Designing a nanobody against a STAS domain protein from Nitrobacteraceae

The target, a STAS domain-containing protein from Nitrobacteraceae or one domain of it: MVTTSSALNQTPDRLPQLLDIVQAKDLCDSLIFLIAQGPVRLDASDVERMSTPSAQVMLAAGRAADAAGIDFKIVDASEVFRNGLQDLGLRAEFTKWMV

The starting binder, a nanobody of 126 residues: QVQLVESGGGLVQAGDSLRLSCAASGRTHLLFVSAWFRQAPGKEREFVAAIVGIGESTYYADSVRGRFTISKDNAKNTVNLRMNSLKSEDTAIYYCAADSSARGSPLDNPSRYAYWGQGTQVTVSS

Backbone model:
Amino acid sequence: MVTTSSALNQTPDRLPQLLDIVQAKDLCDSLIFLIAQGPVRLDASDVERMSTPSAQVMLAAGRAADAAGIDFKIVDASEVFRNGLQDLGLRAEFTKWMV
Amino acid sequence: QVQLVESGGGLVQAGDSLRLSCAASGRTHLLFVSAWFRQAPGKEREFVAAIVGIGESTYYADSVRGRFTISKDNAKNTVNLRMNSLKSEDTAIYYCAADSSARGSPLDNPSRYAYWGQGTQVTVSS
């Protein structure tokens, strides 16, 4: 494991400004990698656009992390991120992961 | 399908800073992870730093944490390693590596990476 240091692990995983349909595959690949490393913290403060496919990728990742016993948190979510989840009917499902 | 070329190596004095660049060409949009490794004479190739995924998460070997910074410049298709507070122990050939898969061996294992540059020499004198 390359992140052998302690809780001083460096950068939080910042979500990009655009989480539209084009980014969904790259987001999925990134989340697969992050869950395999252990606890996941996603900084959603920069998110300015979110599509249904990207939201579904996030939902699947949260559920996979829960099933694997991996802590999964979304921090500092932007208004667009929160409103996007609400518009898709997913706000309640995401509440347990949002800080 | 991806070619990597390192640059920026050279001779510097202890305490100096140096910036290495890794220029990627070819099907670079497929790259998921990029990394720097180094190899000193008589030693095995060791992991230095990696930058991963859409969020550009960064990972560092303990020996360089706090002194080195890995970053990407997507407009130039380069991965950079800024090396501050250099020590004689940092003397090595530095290699750029990359891979397209989100899955594989740990980041510090050279077998994780399908693509490698030819290396650039960094020499730190006292």

The site centered on a helical stretch of the target, from Gln23 to Phe33, and a nearby loop holding Asp13 and Pro16. The binder reached it with all three of its variable loops: Phe32 in CDR1, Val52 through Tyr59 in CDR2, and Ala102, Arg103 and Leu107 in CDR3. Numbering runs sequentially along each chain and follows no antibody scheme. Nothing was measured: every structure and outcome here came from computational prediction. Each step mutated the working design, the best binder up to that point, and was compared with it.

Step 1. The binder's phenylalanine 32 to tyrosine, isoleucine 54 to tryptophan and arginine 103 to phenylalanine together reduced predicted binding. Phe32 had rested on the target's Asp29, Ser30 and Phe33, and Arg103 on its Ile32. Ile54 had packed against target Pro16, Gln23, Asp26 and Leu27, with a backbone hydrogen bond to Ser30. The variant had no reliable pose, so crowding by the new rings is only a guess.

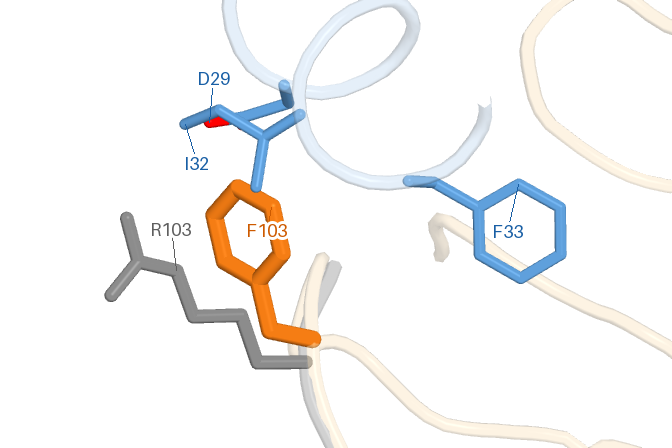
Arginine 103 to phenylalanine, overlaid on the earlier pose near Asp29, Ile32 and Phe33, with the old side chain gray, the new one orange and target residues blue. These views use one predicted model apiece and draw its polar contacts as dashes; the description keeps to bonds found in a majority of the models.

Step 2. With tyrosine 59 to leucine and arginine 103 to tryptophan, predicted affinity fell sharply. The binder's Tyr59 had lain against the target's Phe33, and no placement of the variant was trustworthy. Leucine may cover that ring less well, or tryptophan may be too bulky beside target Ile32.

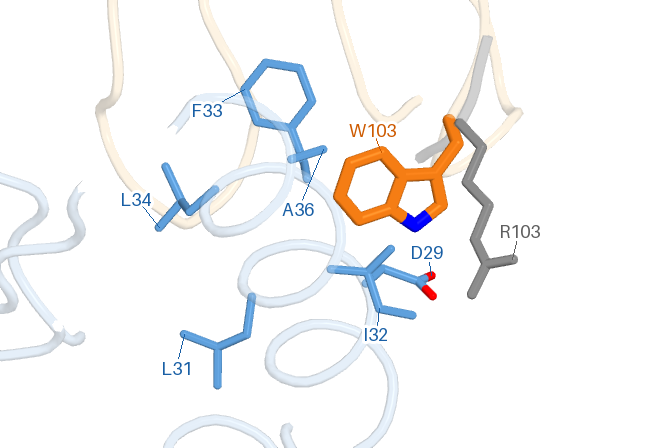
Arginine 103 to tryptophan, overlaid on the earlier pose near target Asp29, Ile32 and Ala36.

Step 3. Valine 52 to aspartate, glycine 53 to serine and tyrosine 59 to asparagine, all in CDR2, brought a large predicted loss. Val52 and Tyr59 had both packed on the target's Phe33, while Gly53 only grazed its Ser30. The complex could not be modelled with confidence, plausibly because two groups that prefer water now faced a hydrophobic ring.

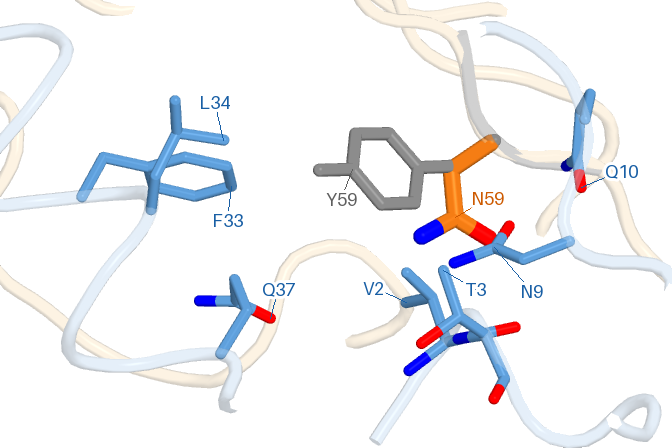
Tyrosine 59 to asparagine, overlaid on the earlier pose near target Phe33, Leu34 and Gln37.

Step 4. Alanine 102 to proline, in CDR3, improved predicted binding. Alanine had packed only on the target's Asp29; proline kept that contact and also reached Ile32. Its ring offers more nonpolar surface and restricts the backbone, so it may have both filled a gap and steadied the loop. This variant became the working design.

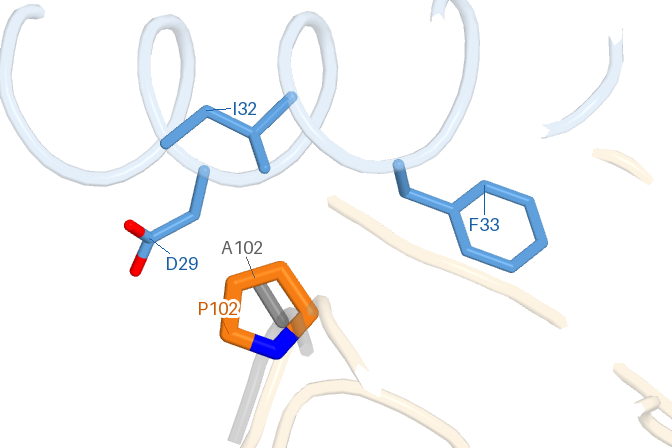
Alanine 102 to proline, beside target Asp29, Ile32 and Phe33.

Step 5. Serine 57 to aspartate with proline 106 to isoleucine scored far below the working design in predicted binding. The binder's Ser57 had hydrogen-bonded to the target's Asp13, whereas Pro106 had no lasting target contact. No dependable pose emerged. Two neighboring aspartates would be expected to repel, though losing the proline could also have reshaped CDR3.

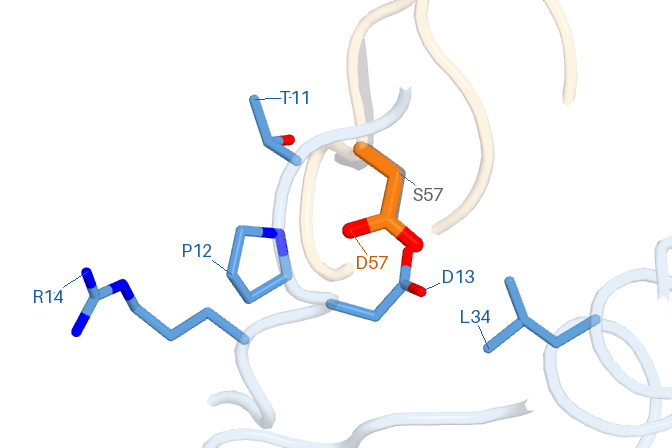
Serine 57 to aspartate, overlaid on the earlier pose near target Thr11, Asp13 and Arg14.

Step 6. Predicted affinity fell with serine 57 to asparagine alone. The binder's Asn57 kept the hydrogen bond to the target's Asp13 and packed against that residue as well. These contacts do not explain the loss, and Ser57 stayed.

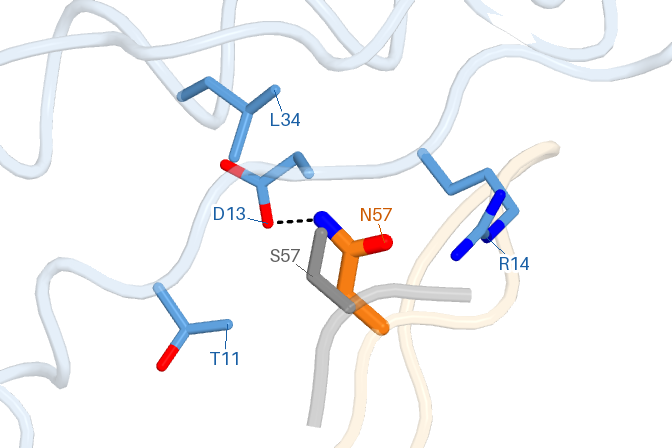
Serine 57 to asparagine, beside target Thr11, Asp13 and Arg14.

Step 7. Proline 102 to arginine and leucine 107 to isoleucine greatly reduced predicted binding. Pro102 had sat on the target's Asp29 and Ile32, and Leu107 on its Phe33. Arginine might in principle pair with Asp29, but the variant's position was too uncertain to show any such contact.

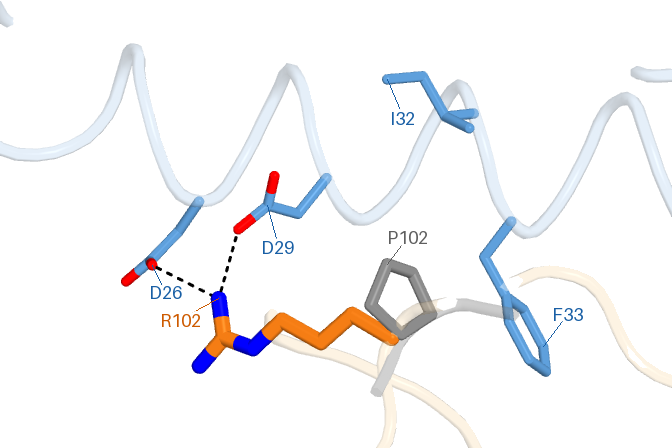
Proline 102 to arginine, with target Asp26, Asp29 and Ile32.

Step 8. Tyrosine 59 to leucine, proline 102 to leucine and leucine 107 to threonine produced a large predicted loss. The binder gave up two of its contacts with the target's Phe33 in their original form, along with the proline against Asp29 and Ile32. With no credible pose, the cost could not be divided among the three.

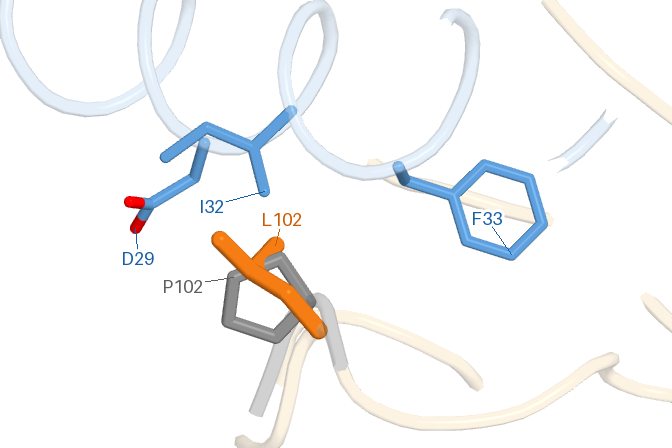
Proline 102 to leucine, overlaid on the earlier pose near target Asp29, Ile32 and Phe33.

Step 9. Leucine 107 to isoleucine, by itself, left predicted binding essentially unchanged. The two side chains are equal in size and similarly hydrophobic, and both packed on the target's Phe33. This points to Arg102 as the likelier cause of the loss in step 7. The working design retained Leu107.

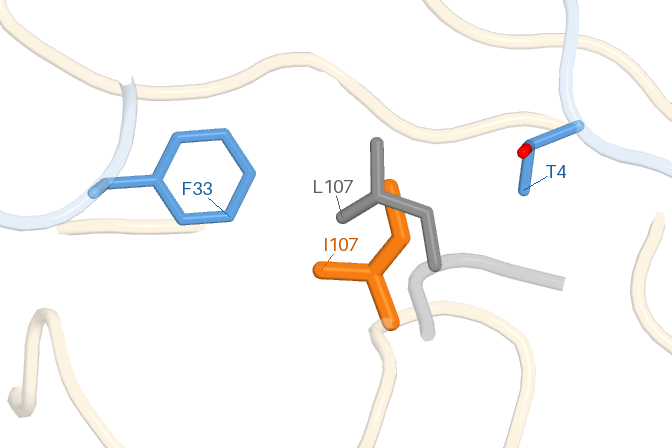
Leucine 107 to isoleucine, with target Thr4 and Phe33.

Step 10. For leucine 107 to tyrosine, predicted affinity fell steeply. Leucine had fitted against the target's Phe33, but the tyrosine variant found no convincing pose. As the only mutation, it bore the whole loss. Since isoleucine had been tolerated, the space probably suits a compact aliphatic group better than a long ring ending in a hydroxyl.

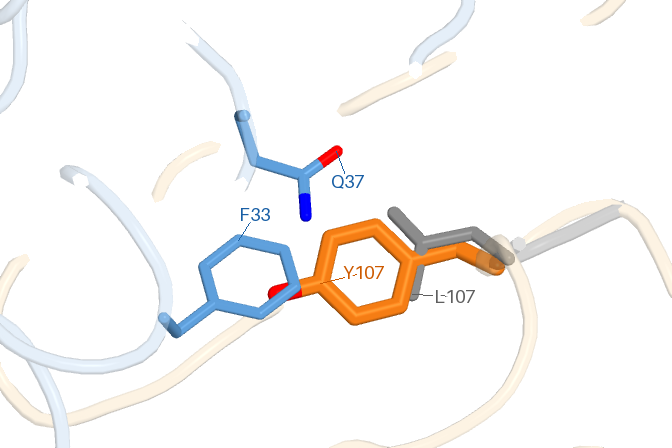
Leucine 107 to tyrosine, overlaid on the earlier pose near target Phe33 and Gln37.

Step 11. Isoleucine 54 to glutamate, proline 102 to leucine and aspartate 108 to asparagine left predicted binding much reduced. The binder's Ile54 had packed on target Pro16, Gln23 and Asp26, while Asp108 merely brushed Thr3. No pose could be trusted. Glutamate would bring a negative charge close to Asp26, but the variant also lacked the proline that had helped in step 4.

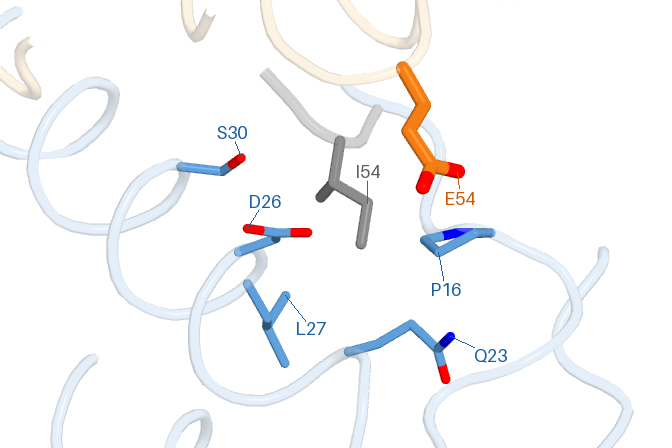
Isoleucine 54 to glutamate, overlaid on the earlier pose near target Pro16, Asp26 and Leu27.

Step 12. Glycine 55 to leucine with arginine 103 to leucine gave a large predicted gain. Gly55 had hardly touched the target's Arg14 and Ser30; Leu55 packed on Asp13 and Leu15 in the target's loop. Leu103 lay on target Ile32 as arginine had, now with a wholly nonpolar side chain. The pose shifted, and the binder's Ile54 lost its contact with Gln23, as did Pro102 with Ile32. Better hydrophobic packing may have outweighed those losses, though neither mutation can be credited separately. Both entered the working design.

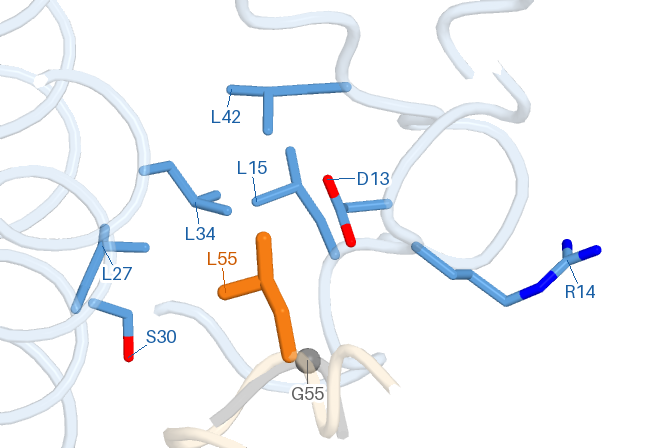
Glycine 55 to leucine, among target Asp13, Arg14, Leu15 and Ser30.

Step 13. Predicted binding was heavily reduced by glycine 53 to serine, leucine 55 to tyrosine and aspartate 108 to phenylalanine. Of the three binder residues, only Leu55 had packed firmly, on target Asp13 and Leu15; Gly53 skimmed Ser30, and Asp108 skimmed Met1. Every mutation added bulk, which may be why no reliable complex was found.

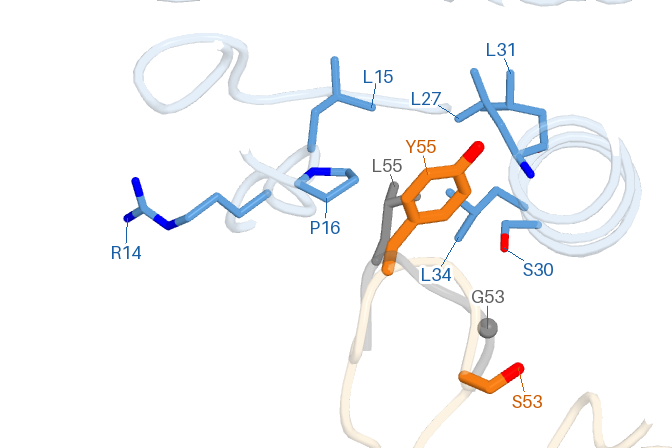
Leucine 55 to tyrosine and glycine 53 to serine, overlaid on the earlier pose near target Leu15, Leu27 and Ser30.

Step 14. Leucine 107 to isoleucine, made on the current working design, scored about level with it in predicted binding. Either residue again packed on the target's Phe33, so the shift in pose had apparently created no preference between them. Leu107 remained.

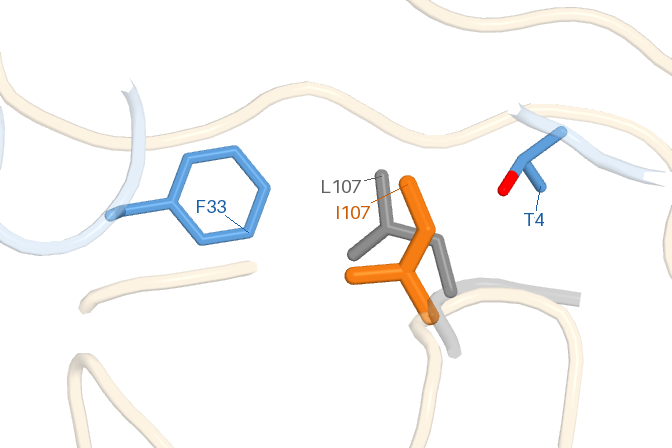
Leucine 107 to isoleucine, near target Phe33 and Thr4.

Step 15. With leucine 55 to isoleucine, serine 57 to asparagine and aspartate 108 to serine, predicted affinity rose. Ile55 kept the contacts with target Asp13 and Leu15 and added Ser30, and the binder's Pro102 regained Ile32. Asn57 gave up serine's hydrogen bond to Asp13 and only grazed that residue, Phe33 and Leu34. Ser108 had no consistent target contact. Closer packing at 55 and 102 is a plausible explanation, but no mutation was isolated, and Asn57 alone had been unfavorable in an earlier design. All three were carried forward.

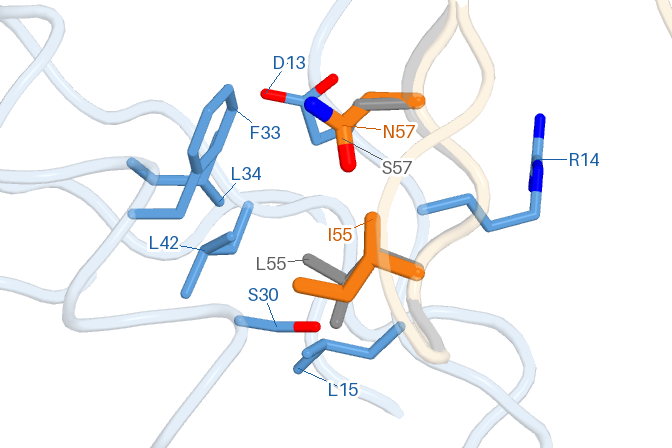
Leucine 55 to isoleucine and serine 57 to asparagine, with target Asp13, Leu15, Ser30 and Leu34.

Step 16. Proline 102 to aspartate and leucine 103 to phenylalanine caused a large predicted loss. Asp102 still touched the target's Asp29, bringing two negative charges together, and neither new residue held on to Ile32. The binder's Ile55 gained contacts with target Leu31 and Leu34, and Asn57 with Leu34. These apparently could not offset the repulsion and the lost packing.

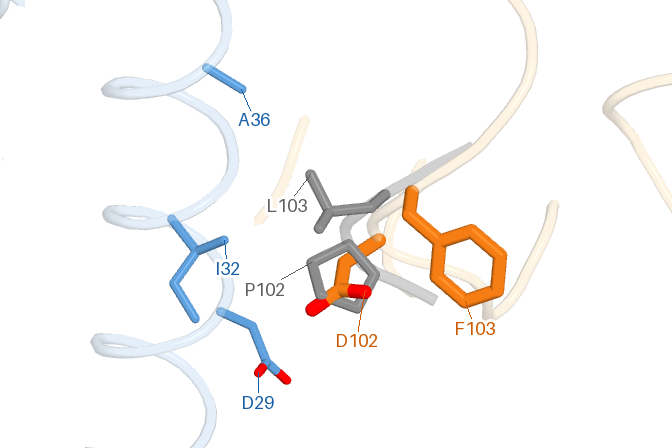
Proline 102 to aspartate and leucine 103 to phenylalanine, with target Asp29, Ile32 and Ala36.

Step 17. Glycine 53 to asparagine, tyrosine 59 to lysine and proline 102 to serine sent predicted affinity far down. Gly53 had lightly touched the target's Ser30, Tyr59 had packed on Phe33, and Pro102 on Asp29 and Ile32. The variant could not be placed with confidence, perhaps because polar groups were poor partners for the hydrophobic Ile32 and Phe33.

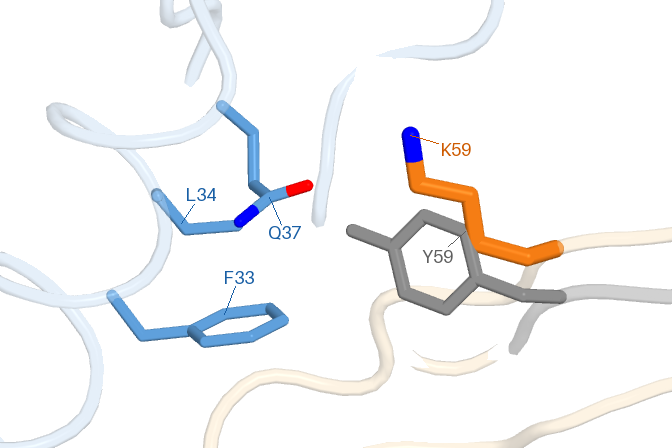
Tyrosine 59 to lysine, near target Phe33, Leu34 and Gln37.

The best design overall came from step 15: QVQLVESGGGLVQAGDSLRLSCAASGRTHLLFVSAWFRQAPGKEREFVAAIVGIIENTYYADSVRGRFTISKDNAKNTVNLRMNSLKSEDTAIYYCAADSSPLGSPLSNPSRYAYWGQGTQVTVSS

It differed from the start at Ile55, Asn57, Pro102, Leu103 and Ser108. Its predicted binding was greatly improved, and its interface was modelled with confidence.

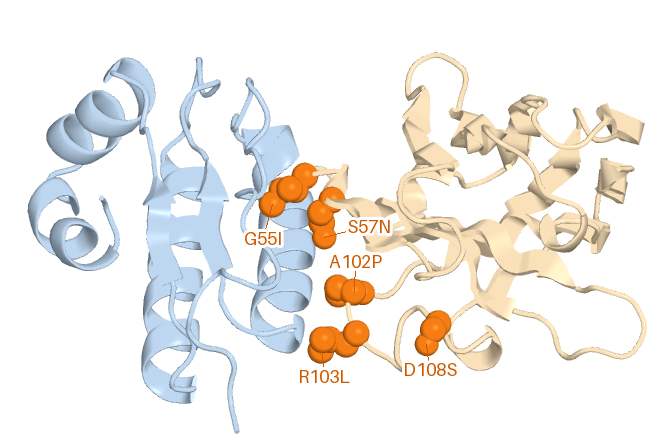
The final complex, with the target pale blue, the binder pale orange and the side chains that differ from the start as orange spheres.

The predictions favor a binder that surrounds the target's Phe33 with hydrophobic side chains, here Phe32, Val52, Tyr59 and Leu107. Position 107 accepted leucine or isoleucine but not tyrosine. Every variant that replaced Tyr59 fared badly, though always with other mutations present.

Along the target's helix, the predictions favor proline at binder position 102, against Asp29 and Ile32, and leucine at 103, against Ile32. In CDR2, they favor isoleucine at 54, packing on target Pro16, Asp26 and Leu27 with a backbone hydrogen bond to Ser30, and leucine or isoleucine at 55, reaching Asp13 and Leu15. Positions 57 and 108 made no firm contact in the final design, and no benefit can be assigned to either.

The features to avoid, on evidence mostly from combined mutations, are acidic side chains facing the target's Asp13, Asp26 or Asp29, polar groups against its Phe33, aromatic rings at binder positions 54, 55, 103 and 107, and replacements for Gly53 or Pro102. Although the site carries several negative charges, the modelled interface relied mainly on compact nonpolar side chains.